Side-chain swaps in a minibinder against a DUF2171 domain-containing protein

The target is a DUF2171 domain-containing protein from Chloroflexota, or possibly one domain of it.

Target sequence: MRESNQVMEEKIMVDGRIHLPKPNPAPQEIQRGMKVMSSDGREVGFVAAVIIQKETDSVTHILLGHIPVTPDYRRIPVTLVENVDEDTVFLNIIHQAVDKLAVHQPD

Starting minibinder: GSKIIDAIVQLGDLKVPVEVNADFKSFSELYDAIREEAEKKSGKKFDDRNYKIFFEINGKPYMMEFPNDGTYILFPQNRPVQ

Here is the predicted structure of the unmutated complex.
Amino acid sequence: MRESNQVMEEKIMVDGRIHLPKPNPAPQEIQRGMKVMSSDGREVGFVAAVIIQKETDSVTHILLGHIPVTPDYRRIPVTLVENVDEDTVFLNIIHQAVDKLAVHQPD
Amino acid sequence: GSKIIDAIVQLGDLKVPVEVNADFKSFSELYDAIREEAEKKSGKKFDDRNYKIFFEINGKPYMMEFPNDGTYILFPQNRPVQ
Repeated sequence: MRESNQVMEEKIMVDGRIHLPKPNPAPQEIQRGMKVMSSDGREVGFVAAVIIQKETDSVTHILLGHIPVTPDYRRIPVTLVENVDEDTVFLNIIHQAVDKLAVHQPD
Repeated sequence: GSKIIDAIVQLGDLKVPVEVNADFKSFSELYDAIREEAEKKSGKKFDDRNYKIFFEINGKPYMMEFPNDGTYILFPQNRPVQ
């Protein structure tokens, strides 16, 4: 199954449109499949999923997927996100630090 | 618009297919409606349990995990980006 970005309506939040807790000057949105780059310029993976606090509807973590795909994800607290552009999440840590983040295993 | 989403709620081995109207403004309205319909259909309560919701929007599959810790996780059912 291949995913396409066919989000067409104000219900984009159902389709993975997620605002970071840190505000602008421009709103930052995270979508599944975005590339993730470390602060030292390395592609460390992609956005596989997000963890959301139910009470506030706020993203707390990104789940980092690996290339090639594995069943394990790294938990990236959103406080480690420097900024986001159209297709890339930029972290404020170097790639070696990403390797030390907690692992999220599907259950 | 009036859009119908087919979803499956999974609690352990129990799978409850449901249909809900997808004209919601937020994820919480959507997943609450799906859970409530599954509770009506199955006669079981899910809101204090670990459960999953599988659904599609515009042909794209999604899975939500509700690990009963005040959070939920949103990602595609069967693949990360490849």

All structures and outcomes described here are model predictions, and none comes from an experiment.

The first variant, E56R+L74W, is plainly inferior by the score to the starting design, which serves as the baseline. Binder position 56 has no steady contact with either side chain. In the binder's fifth strand, W74 keeps the leucine's backbone hydrogen bond to target V50 and adds packing against target V50 and I52. The binder's tail, however, loses its contacts from P80 to target F46 and from Q82 to target V69. The ring may be too bulky here, though the swaps are not tested separately.

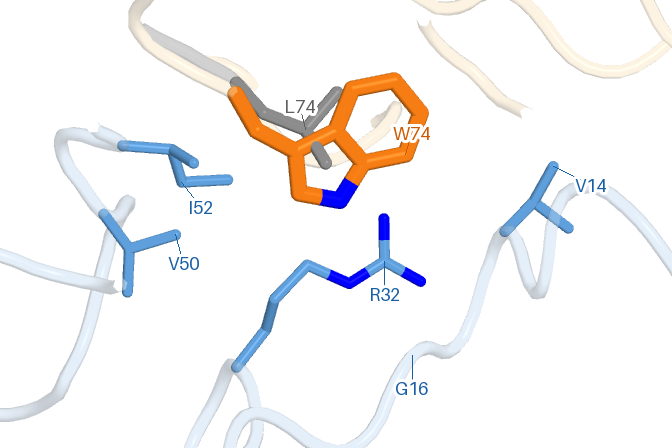
L74W near target V50 and I52, with the old side chain in gray, the new one in orange and target residues in blue. Throughout, dashed lines are the polar contacts of just the one model drawn; the text follows the consensus of the predictions, so the two can differ.

With N78D, predicted binding is essentially unchanged. The loop asparagine has no steady partner, whereas the aspartate forms a salt bridge with target R32. The binder also shifts and gives up the same tail contacts, which may cancel the benefit. The swap is not kept.

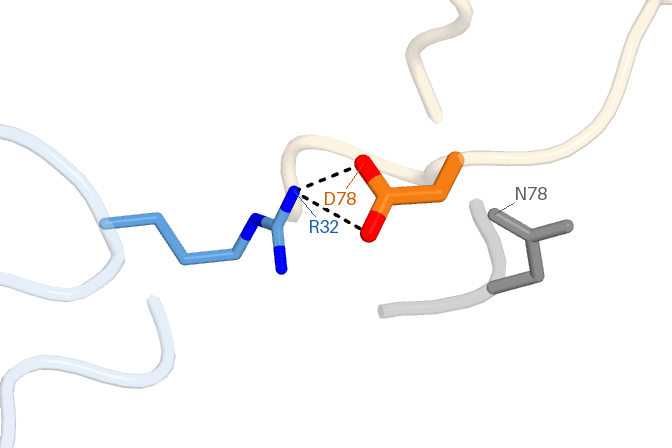
N78D and target R32, with the old binder laid onto the new pose.

F27R comes out far behind in the prediction. F27, in the binder's first helix, rests against target M13, and with arginine there the model cannot place the binder with confidence. A charged group is probably a poor substitute for a nonpolar ring beside methionine.

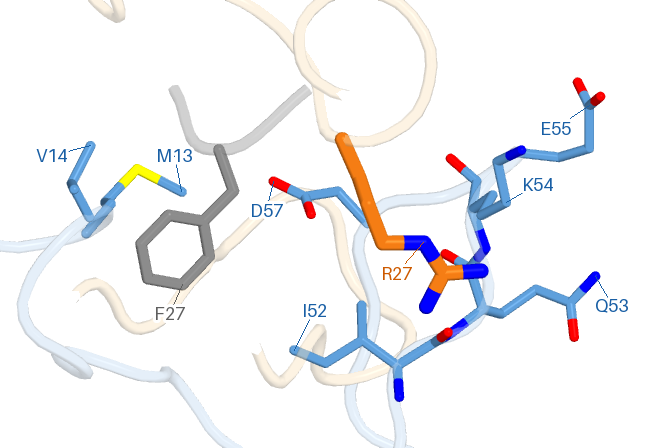
F27R laid onto the earlier design's pose, near target M13, V14, I52 and D57.

Y72E greatly reduces predicted binding. From the fifth strand, Y72 shares a backbone hydrogen bond with target I52, packs against target I52 and K54, and hydrogen-bonds to target D57. The glutamate variant has no reliable docking position. Glutamate lacks the ring's broad surface and would bring negative charge toward D57, either of which could explain the loss.

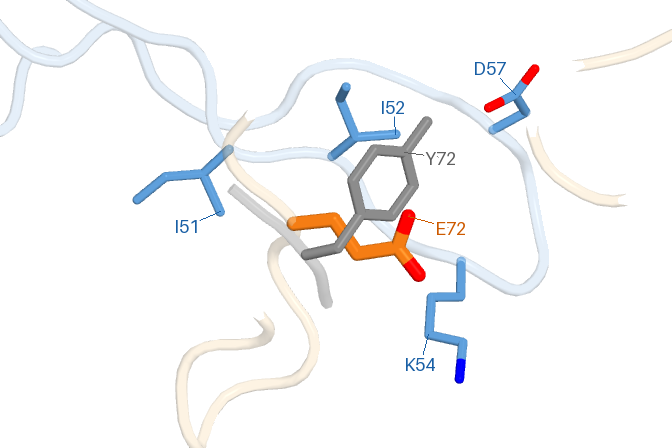
Y72E laid onto the earlier design's pose, near target I52, K54 and D57.

The pair E56Q+Y72R is inferior by the score. Binder position 56 again makes no steady contact. R72 retains the backbone bond and packing with target I52, but loses the bond to target D57 and sets a positive charge near target K54. The binder moves: F27 and S28 bond to target D57 and Y62 to target G16, while the tail contacts and the backbone bond from G70 to target K54 disappear. Arginine's long chain seems to replace only part of what tyrosine offers.

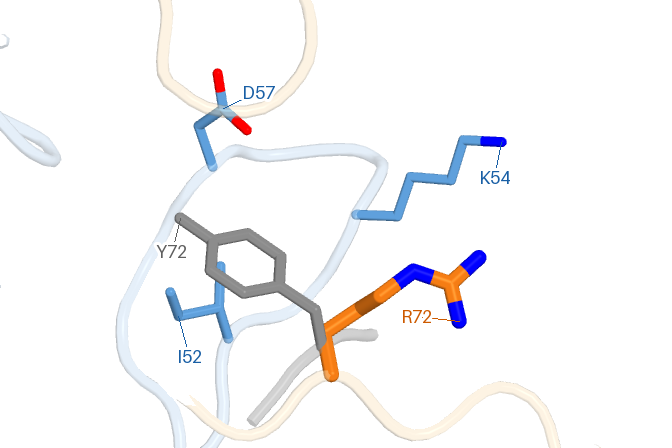
Y72R with target I52, K54 and D57.

N58K+F75W comes out ahead in the prediction and becomes the baseline. The loop residue N58 has no steady contact, and the lysine only grazes target E9. In the fifth strand, F75 packs against target A49, while W75 spreads across target A48, A49, L63 and Y73. The pose shifts and binder Q82 leaves target V69. Small alanines plausibly leave room for the larger ring to reach more nonpolar surface, although the gain belongs to the two swaps together.

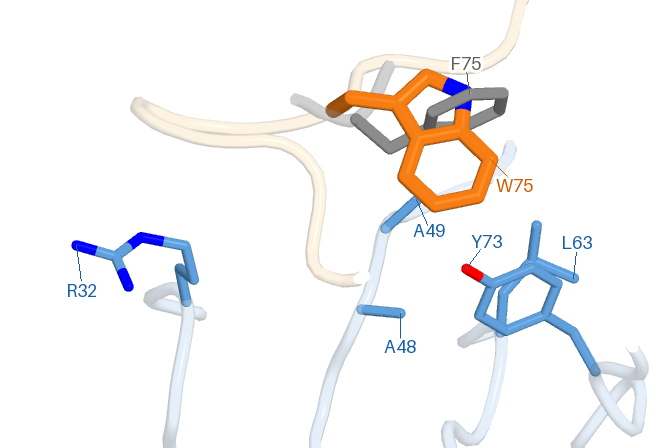
F75W with target A48, A49, L63 and Y73.

Predicted binding is reduced by L74F. In the new baseline, L74 packs against target I18 and I52. Phenylalanine keeps I18 and the backbone bond to target V50 but loses I52. As the binder shifts, F66 parts from target K54 and Y72 from target D57. Taken with the earlier tryptophan variant, this suggests that a flexible aliphatic chain fits here better than a rigid ring.

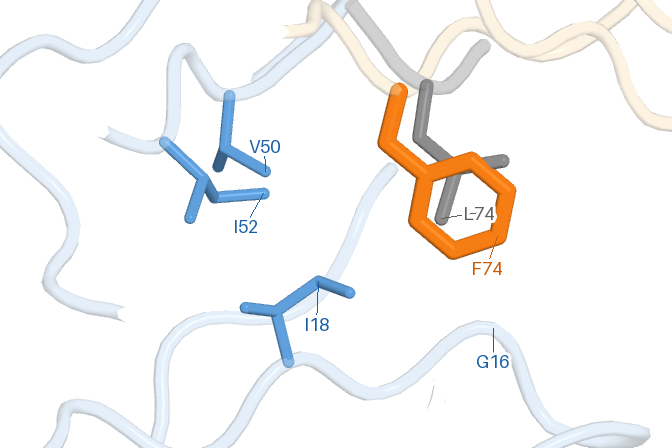
L74F with target I18, V50 and I52.

Q10L is superior by the score and is carried into the baseline. Neither residue at this site in the binder's first strand touches the target steadily. Elsewhere, binder S26 and S28 gain hydrogen bonds to target D57, F66 leaves target K54, and K60 approaches the like-charged target R17. The contacts give no direct explanation, and an effect through the binder's own fold is only a possibility.

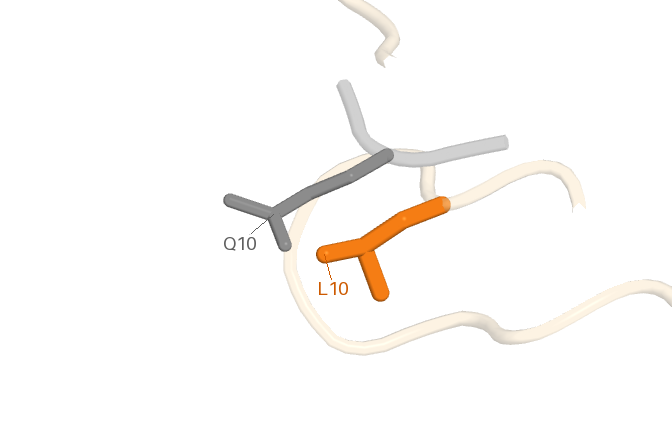
Q10L, with no target residue close enough to be drawn.

Y72D proves far inferior by the score. Aspartate holds the backbone bond to target I52 but none of tyrosine's side-chain contacts with target I52, K54 and D57. Binder G70 also loses its backbone bond to K54, and the first helix rearranges its contacts with those same target residues without making up the deficit. As with glutamate, an acid appears unable to do the ring's work.

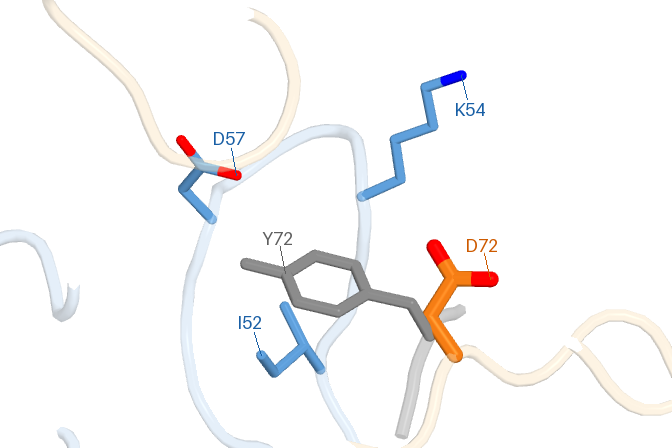
Y72D with target I52, K54 and D57.

Under Y72P+W75Q, predicted binding is sharply reduced, and no dependable complex emerges. Proline removes the tyrosine ring and lacks the backbone NH used in strand pairing, here with target I52. Glutamine puts a polar group where tryptophan covers target A48, A49, L63 and Y73. Either swap could be responsible.

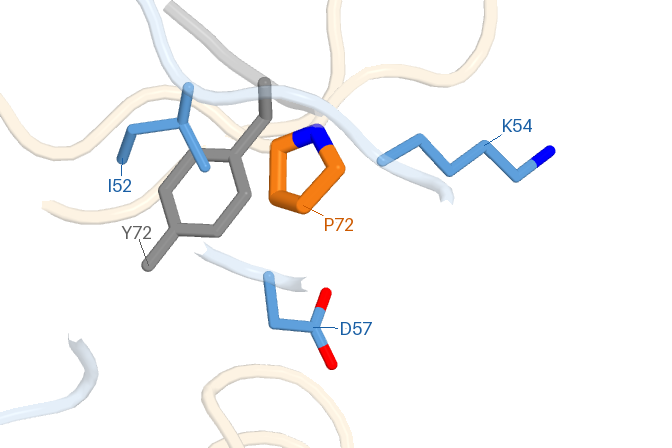
Y72P with target I52, K54 and D57.

The variant T71D falls far behind in the prediction. T71, at the start of the fifth strand, packs against target I51 and I52, and aspartate keeps only I51. Binder L74 loses its packing on target V50, although F66 and D69 gain contacts with target K54. Threonine's branched side chain favors strands and offers a methyl group, so a charged replacement probably suits both the strand and the isoleucines poorly.

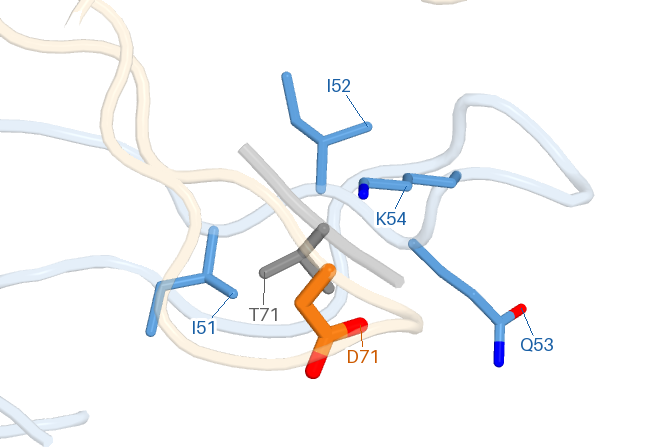
T71D with target I51, I52, Q53 and K54.

F27I+D69P scores about level with the baseline and is not adopted. F27 by now lies against target I12, whereas isoleucine just brushes target D57. The loop proline loses the aspartate's faint contact with target R75. In the shifted pose, binder F66 packs on target K54 and I73 on target L63, while S26 and S28 release target D57. Position 27 thus seems to tolerate another nonpolar residue, at least in this pairing.

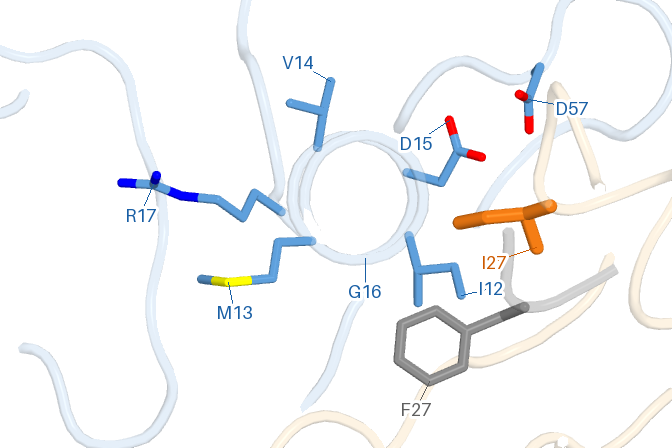
F27I with target I12, M13, V14 and D57.

For K25M+L74N, predicted binding is greatly reduced, and the binder's placement becomes uncertain. The loop residue K25 only skims target I12 and V14, but L74 nestles among target I18, V50 and I52. A polar amide in that hydrophobic patch is the likelier cause, though the methionine cannot be excluded.

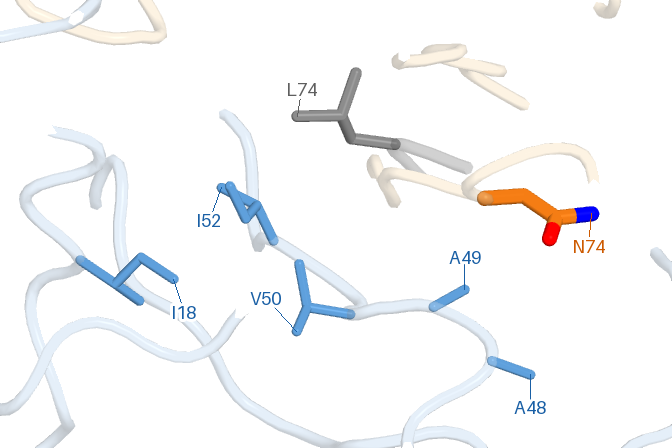
L74N with target I18, V50 and I52.

L11F leaves predicted binding about the same, and the baseline stands. Neither leucine nor phenylalanine at this first-strand position has a steady target contact, consistent with a site away from the interface.

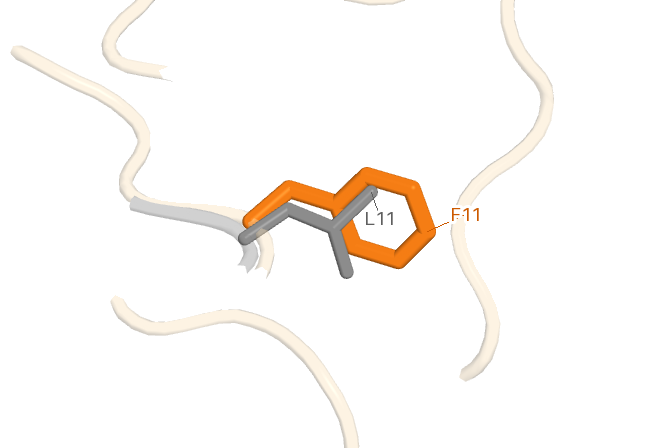
L11F, with no target residue near enough to be drawn.

Y31F+G70K comes out behind in the prediction. Y31, in the first helix, lightly touches target K54, and phenylalanine loses that contact. K70 preserves the glycine's backbone bond to K54. Binder K58 gains a salt bridge with target D15 and Y62 packs on target M13, yet these do not rescue the variant. The missing hydroxyl or the loss of a flexible loop glycine may matter, but the contacts do not settle which.

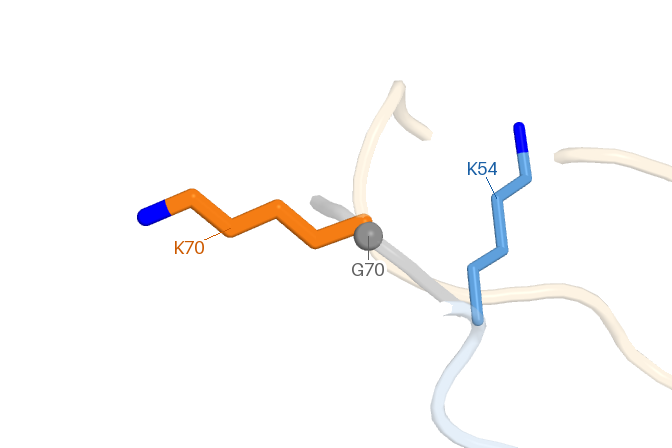
G70K with target K54.

By the score, F27E+Y62R is far inferior. Glutamate gives up the packing of F27 on target I12. In the fourth strand, Y62 packs against target G16 and hydrogen-bonds to its backbone, whereas arginine sits near the like-charged target R32. The binder shifts, W75 gains a backbone bond to R32, and S26 and S28 lose target D57. Both swaps are suspect, and the result agrees with F27R in arguing against charge at position 27.

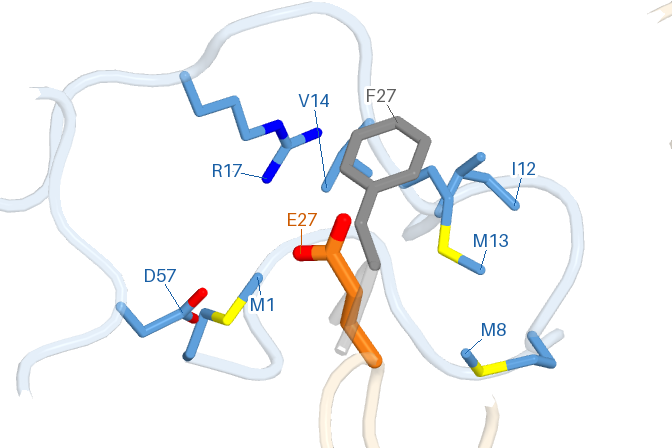
F27E with target I12, M13, V14 and D57.

P76F improves predicted binding and enters the baseline. In the loop just past the fifth strand, proline packs on target R32 and makes a backbone hydrogen bond to it. Phenylalanine keeps both, reaches target I18, I30, V47, A48, A49 and V50, and adds a backbone bond with A48. The ring appears to fill a hydrophobic pocket, while the NH that proline lacks may extend the strand pairing. Binder K60 and P61 also engage target R32 and F27 meets target I18, although S28 and Y62 lose their bonds to target D57 and G16.

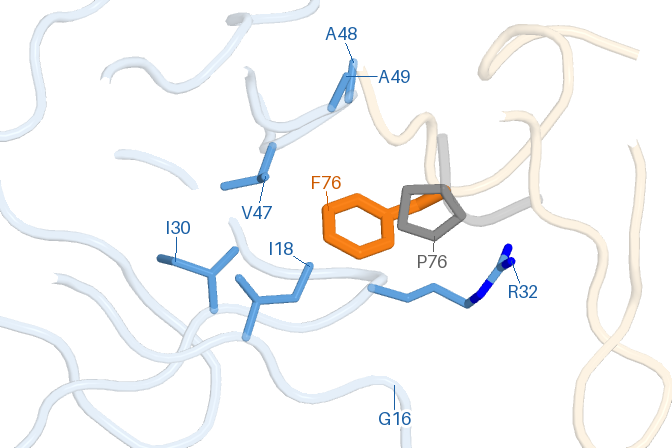
P76F with target I18, I30, R32, V47, A48 and A49.

With Y31F+I73V, predicted binding is reduced. F31 again loses the tyrosine's contact with target K54. I73 packs against target I51, but the shorter valine only grazes it and the neighboring target A49, V50, L63 and H104. Binder F27 also leaves target I18, and Y72 loses its bond to target D57. Both swaps trim a contacting side chain, and although Y31F has appeared in two inferior variants, neither isolates it.

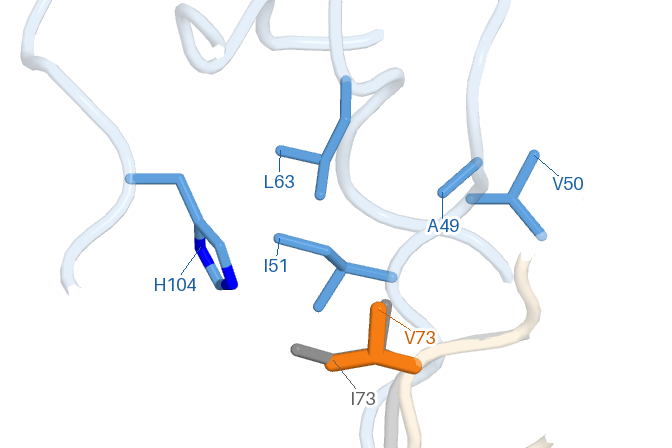
I73V with target A49, V50, I51, L63 and H104.

F24I+R79L comes out roughly even in the prediction and is set aside. Neither original loop residue contacts the target steadily. I24 makes a glancing contact with target V14, and L79 finds no partner. Binder F27 and I57 lose their packing on target I18 and M13, respectively, at no evident cost.

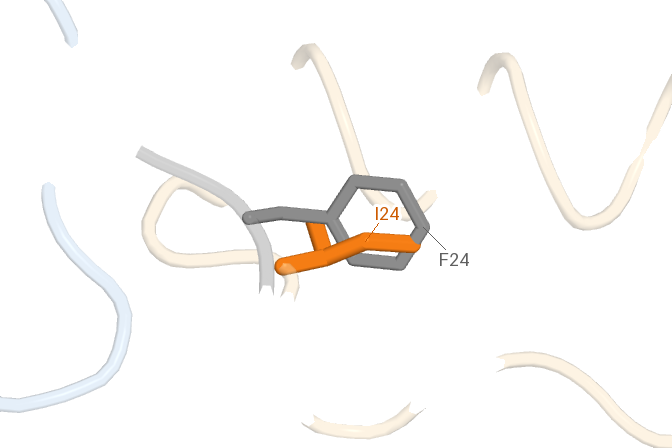
F24I, with the old binder laid onto the new pose and no target residue close enough to be drawn.

The best design overall is Q10L+N58K+F75W+P76F. It is far superior to the starting design by the score, and its interface is predicted with confidence.

Final minibinder: GSKIIDAIVLLGDLKVPVEVNADFKSFSELYDAIREEAEKKSGKKFDDRNYKIFFEIKGKPYMMEFPNDGTYILWFQNRPVQ

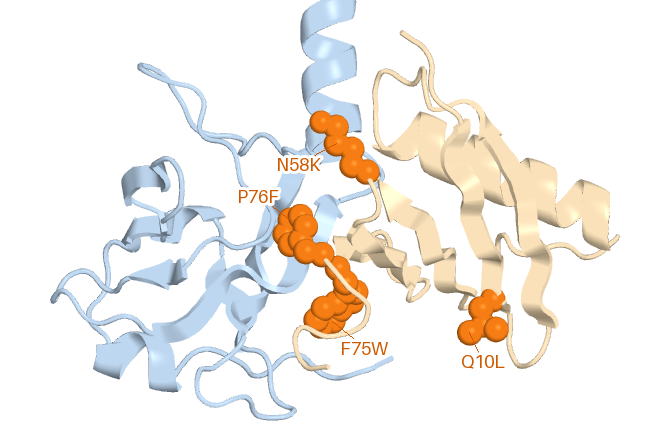
The whole final complex, with the target in pale blue, the binder in pale orange and side chains that differ from the start as orange spheres.

The predictions favor a binder that pairs a strand with the target's A48 to K54 stretch, through backbone bonds from binder positions 70, 72, 74 and 76, and covers the nonpolar surface on both sides of it. Tyrosine is preferred at binder position 72, where it packs on target I52 and K54 and bonds to D57. Threonine at 71 and isoleucine at 73 suit target I51, and leucine at 74 suits target I18 and V50. Large aromatics are favored just beyond: phenylalanine at 76 in the pocket by target I18, I30 and R32, and probably tryptophan at 75 over target A48, A49, L63 and Y73.

Outside that strand, the predictions support a nonpolar residue at binder position 27, leucine at 10 for reasons the contacts leave open and, more tentatively, tyrosine at 31 beside target K54. They disfavor charge at 27, 71 and 72 and an aromatic ring at 74. On the evidence of paired swaps, they also argue against proline at 72, polar residues at 74 and 75, and a shorter side chain at 73. New peripheral salt bridges bring no net predicted gain in these variants, and the target appears chiefly to reward well-fitted nonpolar packing along an intact strand pairing.